Client: Which surface of the target, a DUF1830 domain-containing protein from Cyanobacteriota, does this antibody Fv cover? These are the starting sequences.
Target: MLCCYVNGTSKMLMARIANIPDWRFERVIFPEERLLFEAPPHAKLEIHRNTEMGTILSDSIPCRYLRVSKISDSNRVVLSSKIA
Starting antibody, HC then LC: VH: EVQLVESGGGLVQPGGSLRLSCAASGLTFSSHIERWVRQAPGKGLEWVSLITILEGLSYADSVKGRFIISRHNSKNILYLQMNSLRAEDTAVYFCARHDFHDTSEVWGQGTAVTVSA VL: DIQLTQSPSFLSASVGDRVTITCRASQGIDNDVAWYQQKPGRAPKLLIYADSSLASGVPSRFSGSGSGTVFTLTISSLQPEDFATYYCQQELVFPATFGQGTKLEIK

The predicted pose of the binder on its target:
């Protein structure tokens, strides 16, 4: 399924899918970027934030809640050309 | 602390309409989803509708085409527009919010809807 | 749609008993089961999410387990305040569904 995540923060974030066998996905998302990606229904998107003490997990979102419902009517742009 | 308060329930005739509201207070506006769940008198819980983080909409088959979930993000109000009401829609309607930042879930107290001639 | 069937529908037990409630899904749902407690006249309360993760503030006597199509909620030592109706829920496949409920009465 086609999904989207928006980094609404002023910080760089790292998005990762780690809960699906053979489905490795990891991307950096700059402030205000939109990440468009494919994920299976059981996937969870981890959002990691860098701190001076290291990287911390800030969100874990089931990808089914990030599904793009009408992609043909969306003016969203893929902000990353890389696909896992 | 997040609190949810439903309103807009009441008595309505079959074929009528009602709009339920769910006002949230104490919010952090982050990654969250919101649901409507109903419970008929003496019966179990029935999932009614959900709005996703990206405002994707989902409905139970029993209400599809008659109910419309929506939300006003800046006012932190969730709505359920209920049209073409039937006797089987008689229930207490709860709103619920799940926040993925801290994995918390909050429910309102419910608002009663009675559909009767 | 995924149907969730709970057993038993009604259970009577004494304080201190170990209680197990079963939820069976009509098709495989990974570890994506939630358990709710509801007392009369009150909103549901989340107990267990993601099959076995305990919600904040929930006593450790509650536990969840299972996978695939069969899931259980266990109360290891029943307390008077555990009188309630219990529901399983899935939200992996839309529309989400609840089990029919299990009413637990304390003798």
């Amino acid at each position: 399924m086609l999904c989207c995540y928006v980094n609404g923060t002023s910080k760089m974030l790292m998005a990762r899918i780690a809960n699906i066998p053979d489905w490795r996905f990891e991307r950096v998302i700059f402030p205000e970027e939109r990440l468009l990606f494919e994920a299976p229904p059981h996937a969870k998107l981890e959002i990691h934030r860098n701190t001076e003490m290291g990287t911390i997990l800030s969100d874990s979102i089931p990808c089914r809640y990030l599904r793009v419902s009408k992609i043909s009517d969306s003016n969203r742009v893929v902000l990353s050309s890389k696909i896992a | 602390e997040v609190q949810l308060v439903e309103s807009g329930g009441g008595l309505v005739q079959p074929g009528g309409s009602l709009r339920l509201s769910c006002a949230a207070s104490g919010l952090t506006f982050s990654s969250h989803i919101e649901r409507w769940v109903r419970q008929a008198p003496g019966k179990g819980l029935e999932w009614v509708s959900l709005i996703t983080i990206l405002e994707g909409l989902s409905y139970a088959d029993s209400v599809k085409g008659r109910f419309i979930i929506s939300r006003h993000n800046s006012k932190n109000i969730l709505y359920l527009q209920m049209n073409s009401l039937r006797a089987e829609d008689t229930a207490v309607y709860f709103c619920a919010r799940h926040d993925f930042h801290d994995t918390s879930e909050v429910w309102g107290q419910g608002t009663a809807v009675t559909v009767s001639a | 749609d995924i149907q969730l069937t709970q057993s038993p529908s009604f259970l009577s037990a004494s304080v201190g008993d170990r209680v197990t409630i079963t939820c069976r899904a009509s098709q495989g749902i990974d570890n994506d089961v939630a358990w709710y407690q509801q007392k009369p006249g009150r909103a549901p309360k989340l107990l267990i999410y993601a099959d076995s993760s305990l919600a904040s503030g929930v006593p450790s006597r509650f536990s969840g387990s299972g996978s695939g199509t069969v899931f259980t909620l266990t109360i290891s030592s029943l307390q008077p305040e555990d009188f309630a109706t219990y529901y399983c829920q899935q939200e992996l496949v839309f529309p989400a569904t609840f089990g029919q409920g299990t009413k637990l009465e304390i003798k």

Consultant: It covers a patch centred on target Tyr65, with greasy neighbours Ile61, Pro62 and Leu66. Both chains pack on Tyr65: HC Ile33, Leu50, Thr52 and Phe100, and LC Glu91 and Phe94. At one edge, HC His101 hydrogen-bonds to target Ser58 and Asp59. At the other, LC Asp32 forms a salt bridge with target Arg64, while LC Asp30 and Leu92 meet target His42. Residues are numbered sequentially along each chain, not by an antibody scheme. Nothing here is measured in a lab: the structures come from a prediction model, and so does each verdict, through the model's own scoring of the interface. A candidate replaces the reference only if it is predicted to be better.

Client: Take HC H101L with LC E91Q. Is the pair an upgrade?

Consultant: No, a predicted downgrade. In the reference, the His101 side chain hydrogen-bonds to the backbone of target Ser58 and to Asp59. LC Glu91 bonds to Arg64 through its backbone and to Tyr65 through its side chain. The model gives no reliable placement for the replacements. Leu cannot make His101's side-chain hydrogen bonds, which may contribute, but the pair isn't separated.

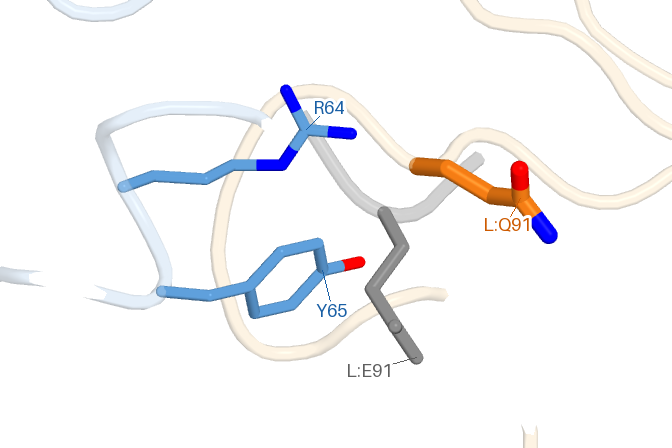
Close-up of LC E91Q laid onto the reference pose, near target Arg64 and Tyr65, with the old side chain gray, the new one orange and the target blue. Each close-up shows one of several predicted models, with close polar atoms joined by dashes; the text follows the consensus of the predictions, so the two can differ.

Client: Does the candidate with HC I33V and F100Y show enhanced predicted affinity over the reference?

Consultant: No, predicted affinity is diminished. Ile33 packs on target Tyr65, and Phe100 packs on Ile61, Pro62 and Tyr65. The new contacts can't be read with confidence. Val is smaller and Tyr more polar, so both may suit this greasy patch less well; which matters more is unknown.

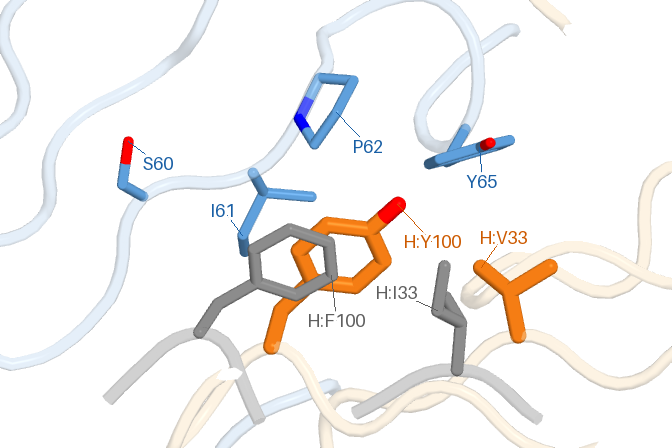
Close-up of HC I33V and F100Y with target Ser60, Ile61, Pro62 and Tyr65.

Client: Next, HC T52Y and H101Y. Does this candidate retain less predicted affinity than the reference?

Consultant: Yes, it is predicted to retain less. Thr52 is a small side chain packed on target Tyr65, and His101 holds Ser58 and Asp59. The model is unsure where either Tyr goes. A bulky, rigid ring in place of Thr52 may crowd the site, though the change at 101 could equally be responsible.

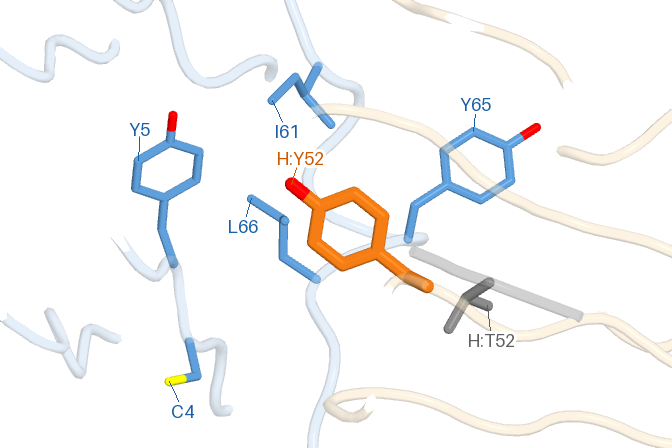
Close-up of HC T52Y with target Cys4, Tyr5, Ile61, Tyr65 and Leu66.

Client: Is predicted binding gained or reduced with HC I53F plus LC D30L, E91R and F94W?

Consultant: Reduced, and by a wide margin in the prediction. Ile53 packs on target Ile61 and Leu66, LC Asp30 hydrogen-bonds to His42, and LC Glu91 and Phe94 both pack on Tyr65. No dependable pose emerges for the four new side chains. E91R sets a positive charge close to target Arg64, so repulsion is a plausible part of the loss.

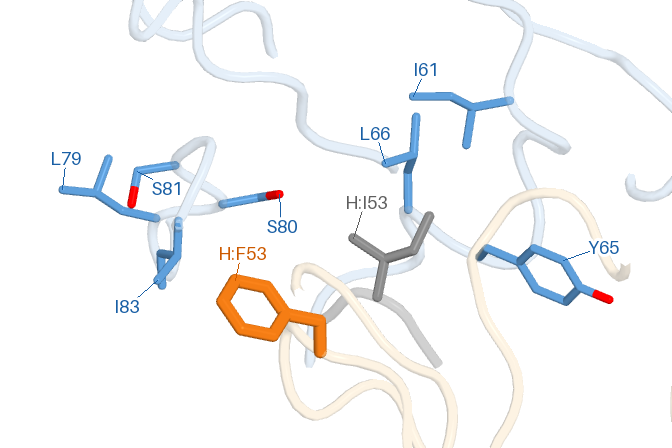
Close-up of HC I53F with target Ile61, Tyr65, Leu66 and Leu79.

Client: Is HC F100Y and H101D with LC L92Y and A96W an upgrade?

Consultant: No, a large predicted downgrade. Phe100 and His101 have the roles already described, LC Leu92 packs on target His42 and Arg64, and LC Ala96 has no steady contact. The replacements' positions are too uncertain to interpret. Asp101 would bring a negative charge near target Asp59, which may repel it, but four mutations share the result.

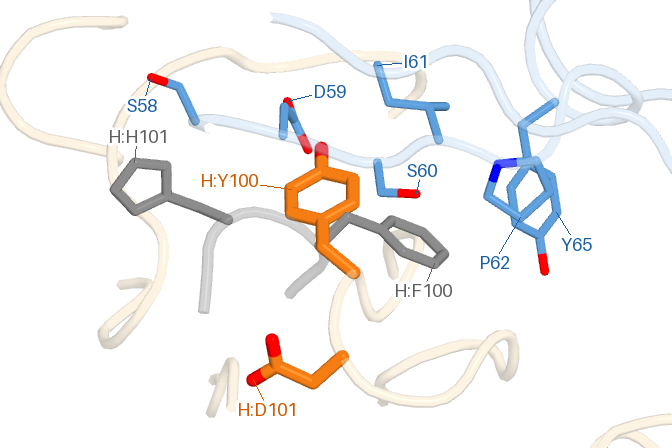
Close-up of HC F100Y and H101D with target Ser58, Asp59, Ile61, Pro62 and Tyr65.

Client: Does the candidate with HC G56P and LC F94M show enhanced predicted affinity?

Consultant: No, it is predicted to be comparable, so the reference stays. HC position 56 has no steady contact before or after. LC Phe94 packs on target Tyr65, whereas Met94 does not. The binder also shifts: HC Ile53 and Leu54 lose Leu66, and His101 loses its bond to Asp59. The contacts don't explain why the score holds despite these losses.

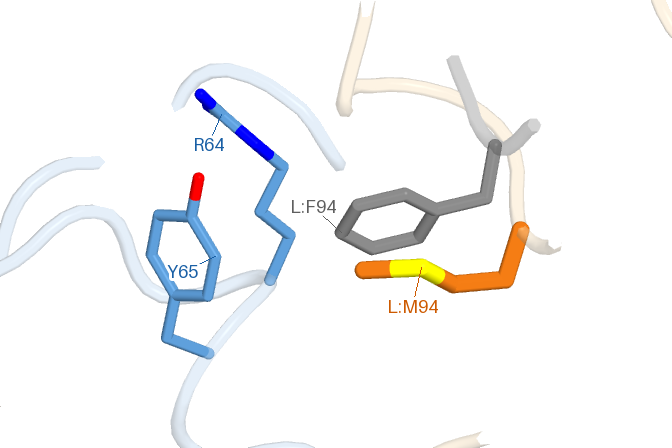
Close-up of LC F94M with target Arg64 and Tyr65.

Client: Does HC I53D and H101L with LC L92Y and F94Y retain less predicted affinity than the reference?

Consultant: Yes, less is expected. Ile53 sits against target Ile61 and Leu66, and the other three positions contact Ser58 and Asp59, His42 and Arg64, and Tyr65 respectively. The model can't place the new side chains reliably. A charged Asp against two greasy residues is a likely contributor, although the set can't be untangled.

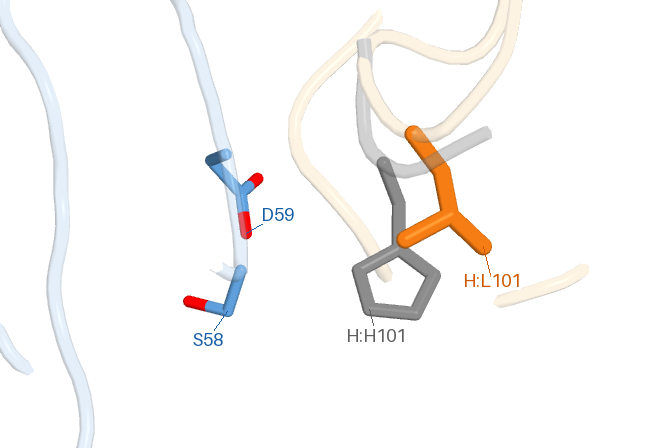
Close-up of HC H101L laid onto the reference pose, with target Ser58 and Asp59.

Client: Is predicted binding gained or reduced with LC E91Y and F94W?

Consultant: Reduced, with a large predicted drop. Both original side chains pack on target Tyr65, and Glu91 also hydrogen-bonds to it. Where the two larger rings settle is unclear. Tyr91 removes a negative charge beside target Arg64, which may hurt, but F94W could also be to blame.

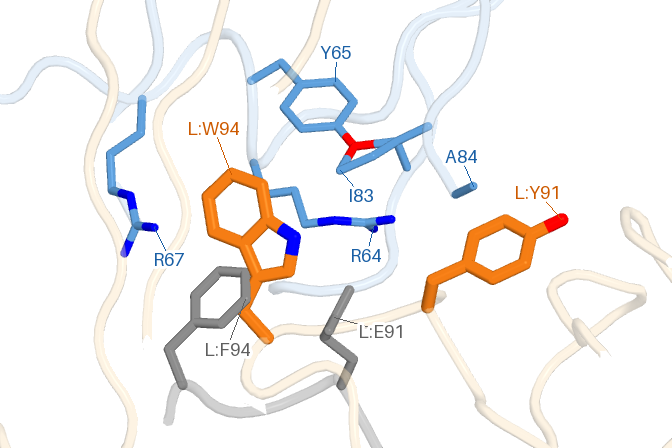
Close-up of LC E91Y and F94W with target Arg64, Tyr65 and Arg67.

Client: And HC H101K with LC D32N, A50L and F94Y: an upgrade?

Consultant: No, a far-reaching downgrade by prediction. LC Asp32 forms the salt bridge with target Arg64, His101 and Phe94 make their usual contacts, and LC Ala50 only grazes target Lys44. The new arrangement can't be trusted in detail. Asn is neutral and can't form that salt bridge, one probable cost among four mutations.

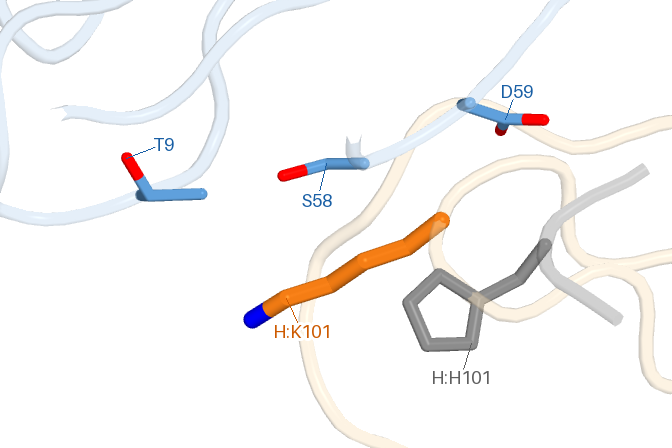
Close-up of HC H101K with target Thr9, Ser58 and Asp59.

Client: Does the candidate with HC S31R, T52I and F100I plus LC L92R show enhanced predicted affinity?

Consultant: No, it is predicted to be greatly diminished. Ser31 lightly touches target Asp59 and Ile61, Thr52 and Phe100 pack on Tyr65, and LC Leu92 lies against His42 and Arg64. The new contacts remain unresolved. Arg92 would put like charges together near target Arg64, possibly adding to the loss, but no single mutation can be blamed.

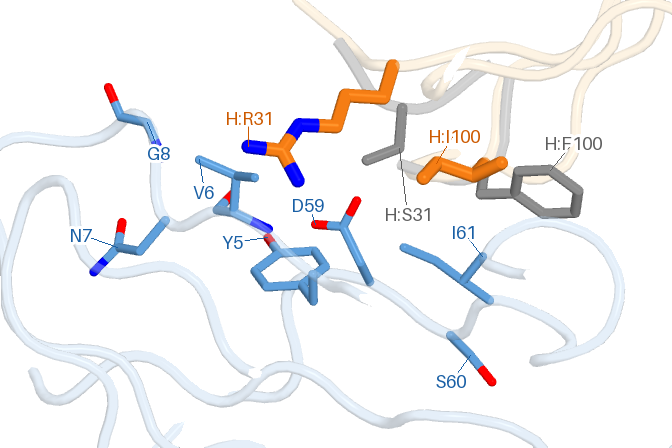
Close-up of HC S31R and F100I laid onto the reference pose, with target Tyr5, Asp59 and Ile61.

Client: Now LC E91T alone. Does it retain less predicted affinity than the reference?

Consultant: Yes, it is predicted to retain less, and here the effect belongs to one mutation. Glu91 bonds to target Arg64 through its backbone and to Tyr65 through its side chain, and also packs on Tyr65. Thr91's pose is uncertain, but it is shorter and uncharged, so it probably can't replace what Glu offers here.

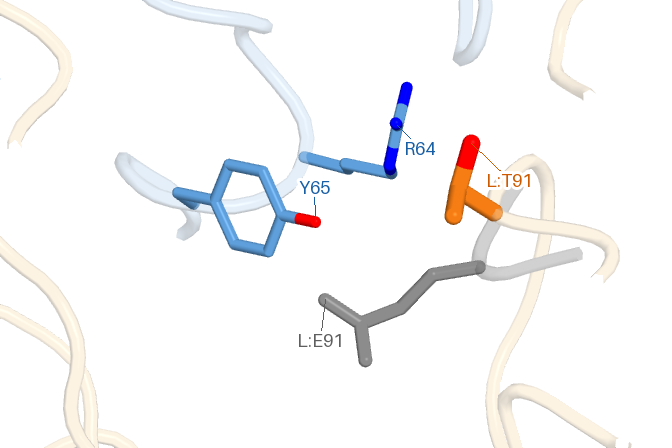
Close-up of LC E91T laid onto the reference pose, with target Arg64 and Tyr65.

Client: Is predicted binding gained or reduced with HC S31N and G56T?

Consultant: Gained, according to the prediction, so both mutations enter the reference. Ser31 only brushes the target; Asn31 hydrogen-bonds to Tyr5 and Asp59 and packs on both, and on Ile61. Gly56 has no steady contact, while the Thr56 side chain hydrogen-bonds to the backbone of Arg67. His101 now bonds to Asp59 through its backbone instead of its side chain. Added polar side chains plausibly help, but the two shares are not separated.

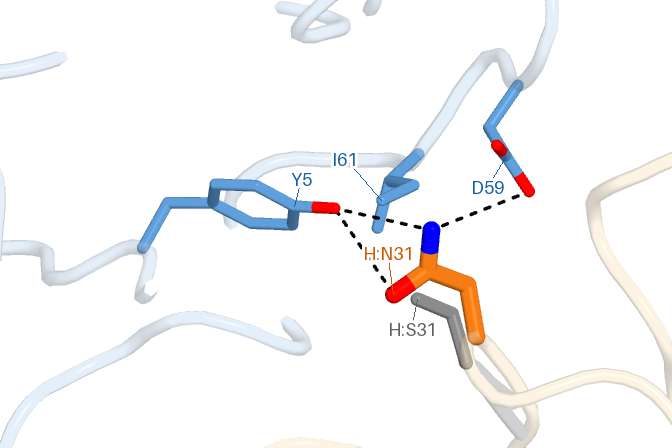
Close-up of HC S31N with target Tyr5, Asp59 and Ile61.

Client: From that reference, is HC L54F with T56S an upgrade?

Consultant: No, a predicted downgrade. Leu54 packs on target Cys4, Leu66 and Val68. Phe54 keeps the first two and swaps Val68 for Val6 and Leu79. Ser56 preserves the hydrogen bond to the Arg67 backbone. The pose shifts, and Ile53 loses Leu66. These contacts don't clearly account for the drop; the bulk of Phe may force the shift.

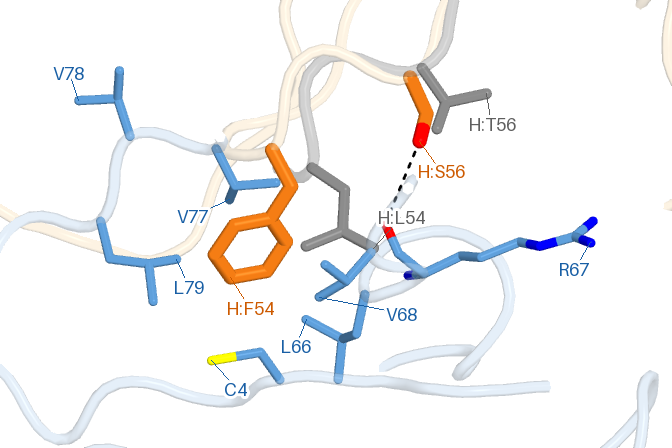
Close-up of HC L54F and T56S, with the old binder laid onto the new pose, near target Cys4, Leu66, Arg67 and Leu79.

Client: Does the candidate with HC T52G and F100Q plus LC D30N and D32N show enhanced predicted affinity?

Consultant: No, predicted affinity is heavily diminished. Thr52 and Phe100 pack on target Tyr65, LC Asp32 pairs with Arg64, and LC Asp30 now just skims His42. The model offers no firm pose for the new side chains. Gln is polar where Phe100 meets greasy residues, a reasonable partial explanation for a loss shared by four mutations.

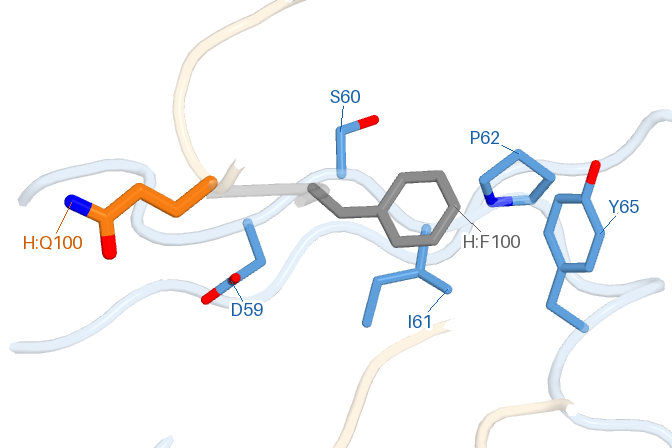
Close-up of HC F100Q laid onto the reference pose, with target Ile61, Pro62 and Tyr65.

Client: Does HC T52M on its own retain less predicted affinity than the reference?

Consultant: No, it is predicted to hold more, and Met52 is carried forward. Thr52 packs on target Tyr65 alone; Met52 packs on Tyr65 and Arg67. Ile53 gains a backbone-to-backbone hydrogen bond with Tyr65, and Thr56 packs on Arg67, while Asn31 loses its packing on Tyr5 and Leu54 loses Leu66. Met's longer, flexible side chain likely explains the wider reach.

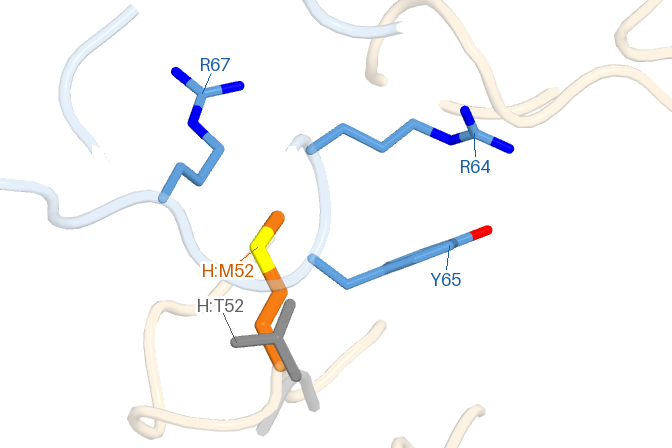
Close-up of HC T52M with target Arg64, Tyr65 and Arg67.

Client: Is predicted binding gained or reduced with HC I53V, L54N and T103D plus LC N31E?

Consultant: Gained, as predicted, and all four mutations join the reference. Val53 keeps Ile53's contacts with target Ile61, Leu66 and Tyr65. Leu54 packs only on Cys4, whereas the Asn54 side chain hydrogen-bonds to the backbones of Cys4, Leu66 and Arg67 and packs on Leu66. HC position 103 touches nothing steadily before or after. LC Glu31 newly packs on His42. Asn54's ability to hydrogen-bond is the clearest visible gain, but the credit remains shared.

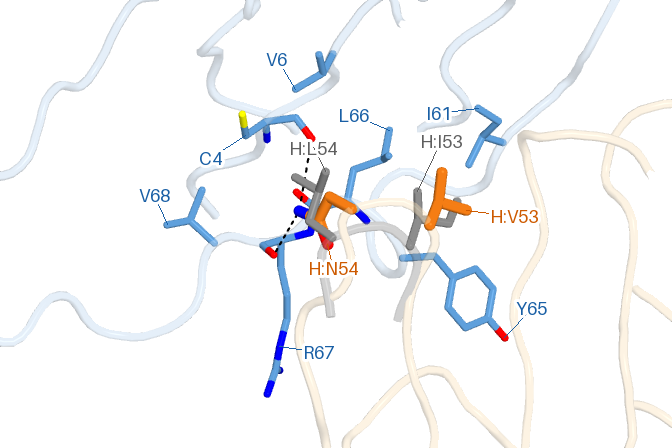
Close-up of HC I53V and L54N with target Cys4, Ile61, Tyr65, Leu66 and Arg67.

Client: Is HC F100R, by itself, an upgrade?

Consultant: No, a large predicted downgrade, attributable to this mutation alone. Phe100 packs on target Ile61, Pro62 and Tyr65, and its backbone hydrogen-bonds with that of Ser60. Arg100 has no trustworthy pose. A charged side chain probably fits poorly where an aromatic one meets greasy neighbours.

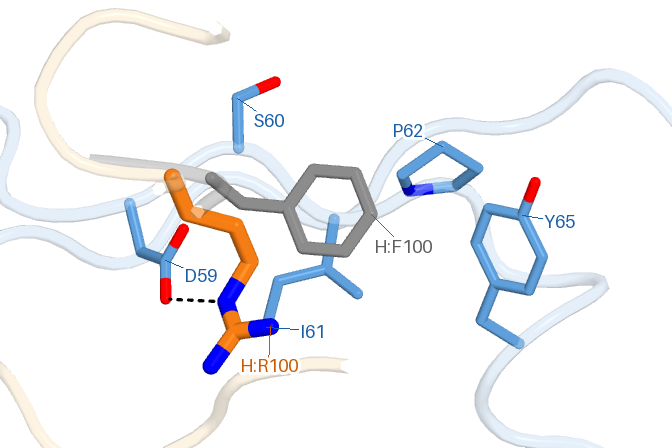
Close-up of HC F100R with target Ser60, Ile61, Pro62 and Tyr65.

Client: Does HC T56I show enhanced predicted affinity over the reference?

Consultant: No, it is predicted to be comparable, so Thr56 stays. Thr56 hydrogen-bonds to the backbone of target Arg67 and packs on Ser69; Ile56 has only a faint contact with Arg67. Asn54 also loses its bond to the Cys4 backbone. Ile can't hydrogen-bond through its side chain, yet the contacts don't show what offsets the loss.

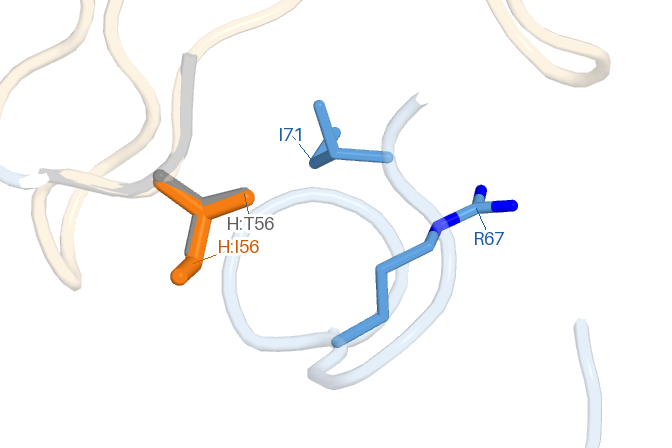
Close-up of HC T56I, with the old binder laid onto the new pose, near target Arg67 and Ile71.

Client: Which design stands as the overall best?

Consultant: The reference carrying HC S31N, T52M, I53V, L54N, G56T and T103D with LC N31E. It is predicted to be far better than the start, with a confidently modelled interface.
Final antibody, HC then LC: VH: EVQLVESGGGLVQPGGSLRLSCAASGLTFSNHIERWVRQAPGKGLEWVSLIMVNETLSYADSVKGRFIISRHNSKNILYLQMNSLRAEDTAVYFCARHDFHDDSEVWGQGTAVTVSA VL: DIQLTQSPSFLSASVGDRVTITCRASQGIDEDVAWYQQKPGRAPKLLIYADSSLASGVPSRFSGSGSGTVFTLTISSLQPEDFATYYCQQELVFPATFGQGTKLEIK

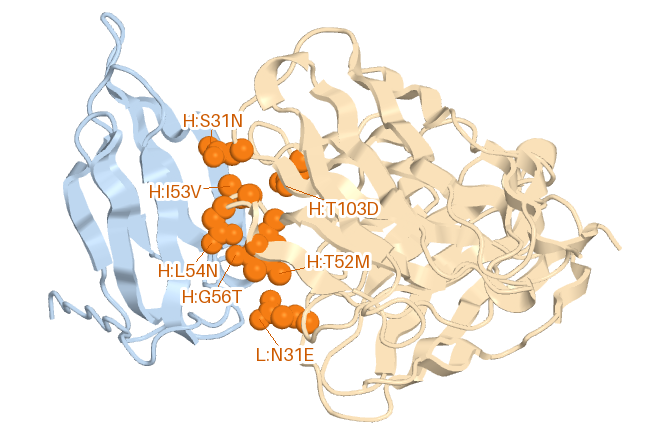
The whole final complex, with the target pale blue, the binder pale orange and the side chains that differ from the start as orange spheres.

Client: What does this target want from a binder?

Consultant: The predictions favor an aromatic, greasy centre with polar contacts around it. At HC 100, they favor Phe against target Ile61, Pro62 and Tyr65: Arg alone is heavily penalised, and Tyr, Ile and Gln appear only in losing combinations. At HC 52, a long, flexible Met does better than Thr, while Tyr, Ile and Gly occur only in losing groups.

Around the centre, HC Asn31, Asn54 and Thr56 supply hydrogen bonds to the target, though Asn31 and Asn54 each arrive with other mutations. Position 56 looks tolerant, since Ile scores about the same. At HC 53, a modest greasy side chain such as Val or Ile looks suitable; Phe and Asp appear only in losing sets. No replacement for HC His101 appears in an improved candidate, but none is tested alone.

On the LC, the predictions favor Glu91 beside target Arg64 and Tyr65, with Thr the one substitute shown to hurt by itself. Asp32 is worth keeping for its salt bridge with Arg64, though its Asn replacement is tested only in groups. Leu92 and Phe94 also look worth keeping, with less certainty: Met94 is part of a comparable pair. The main things to avoid are charge in the greasy centre and added positive charge near target Arg64.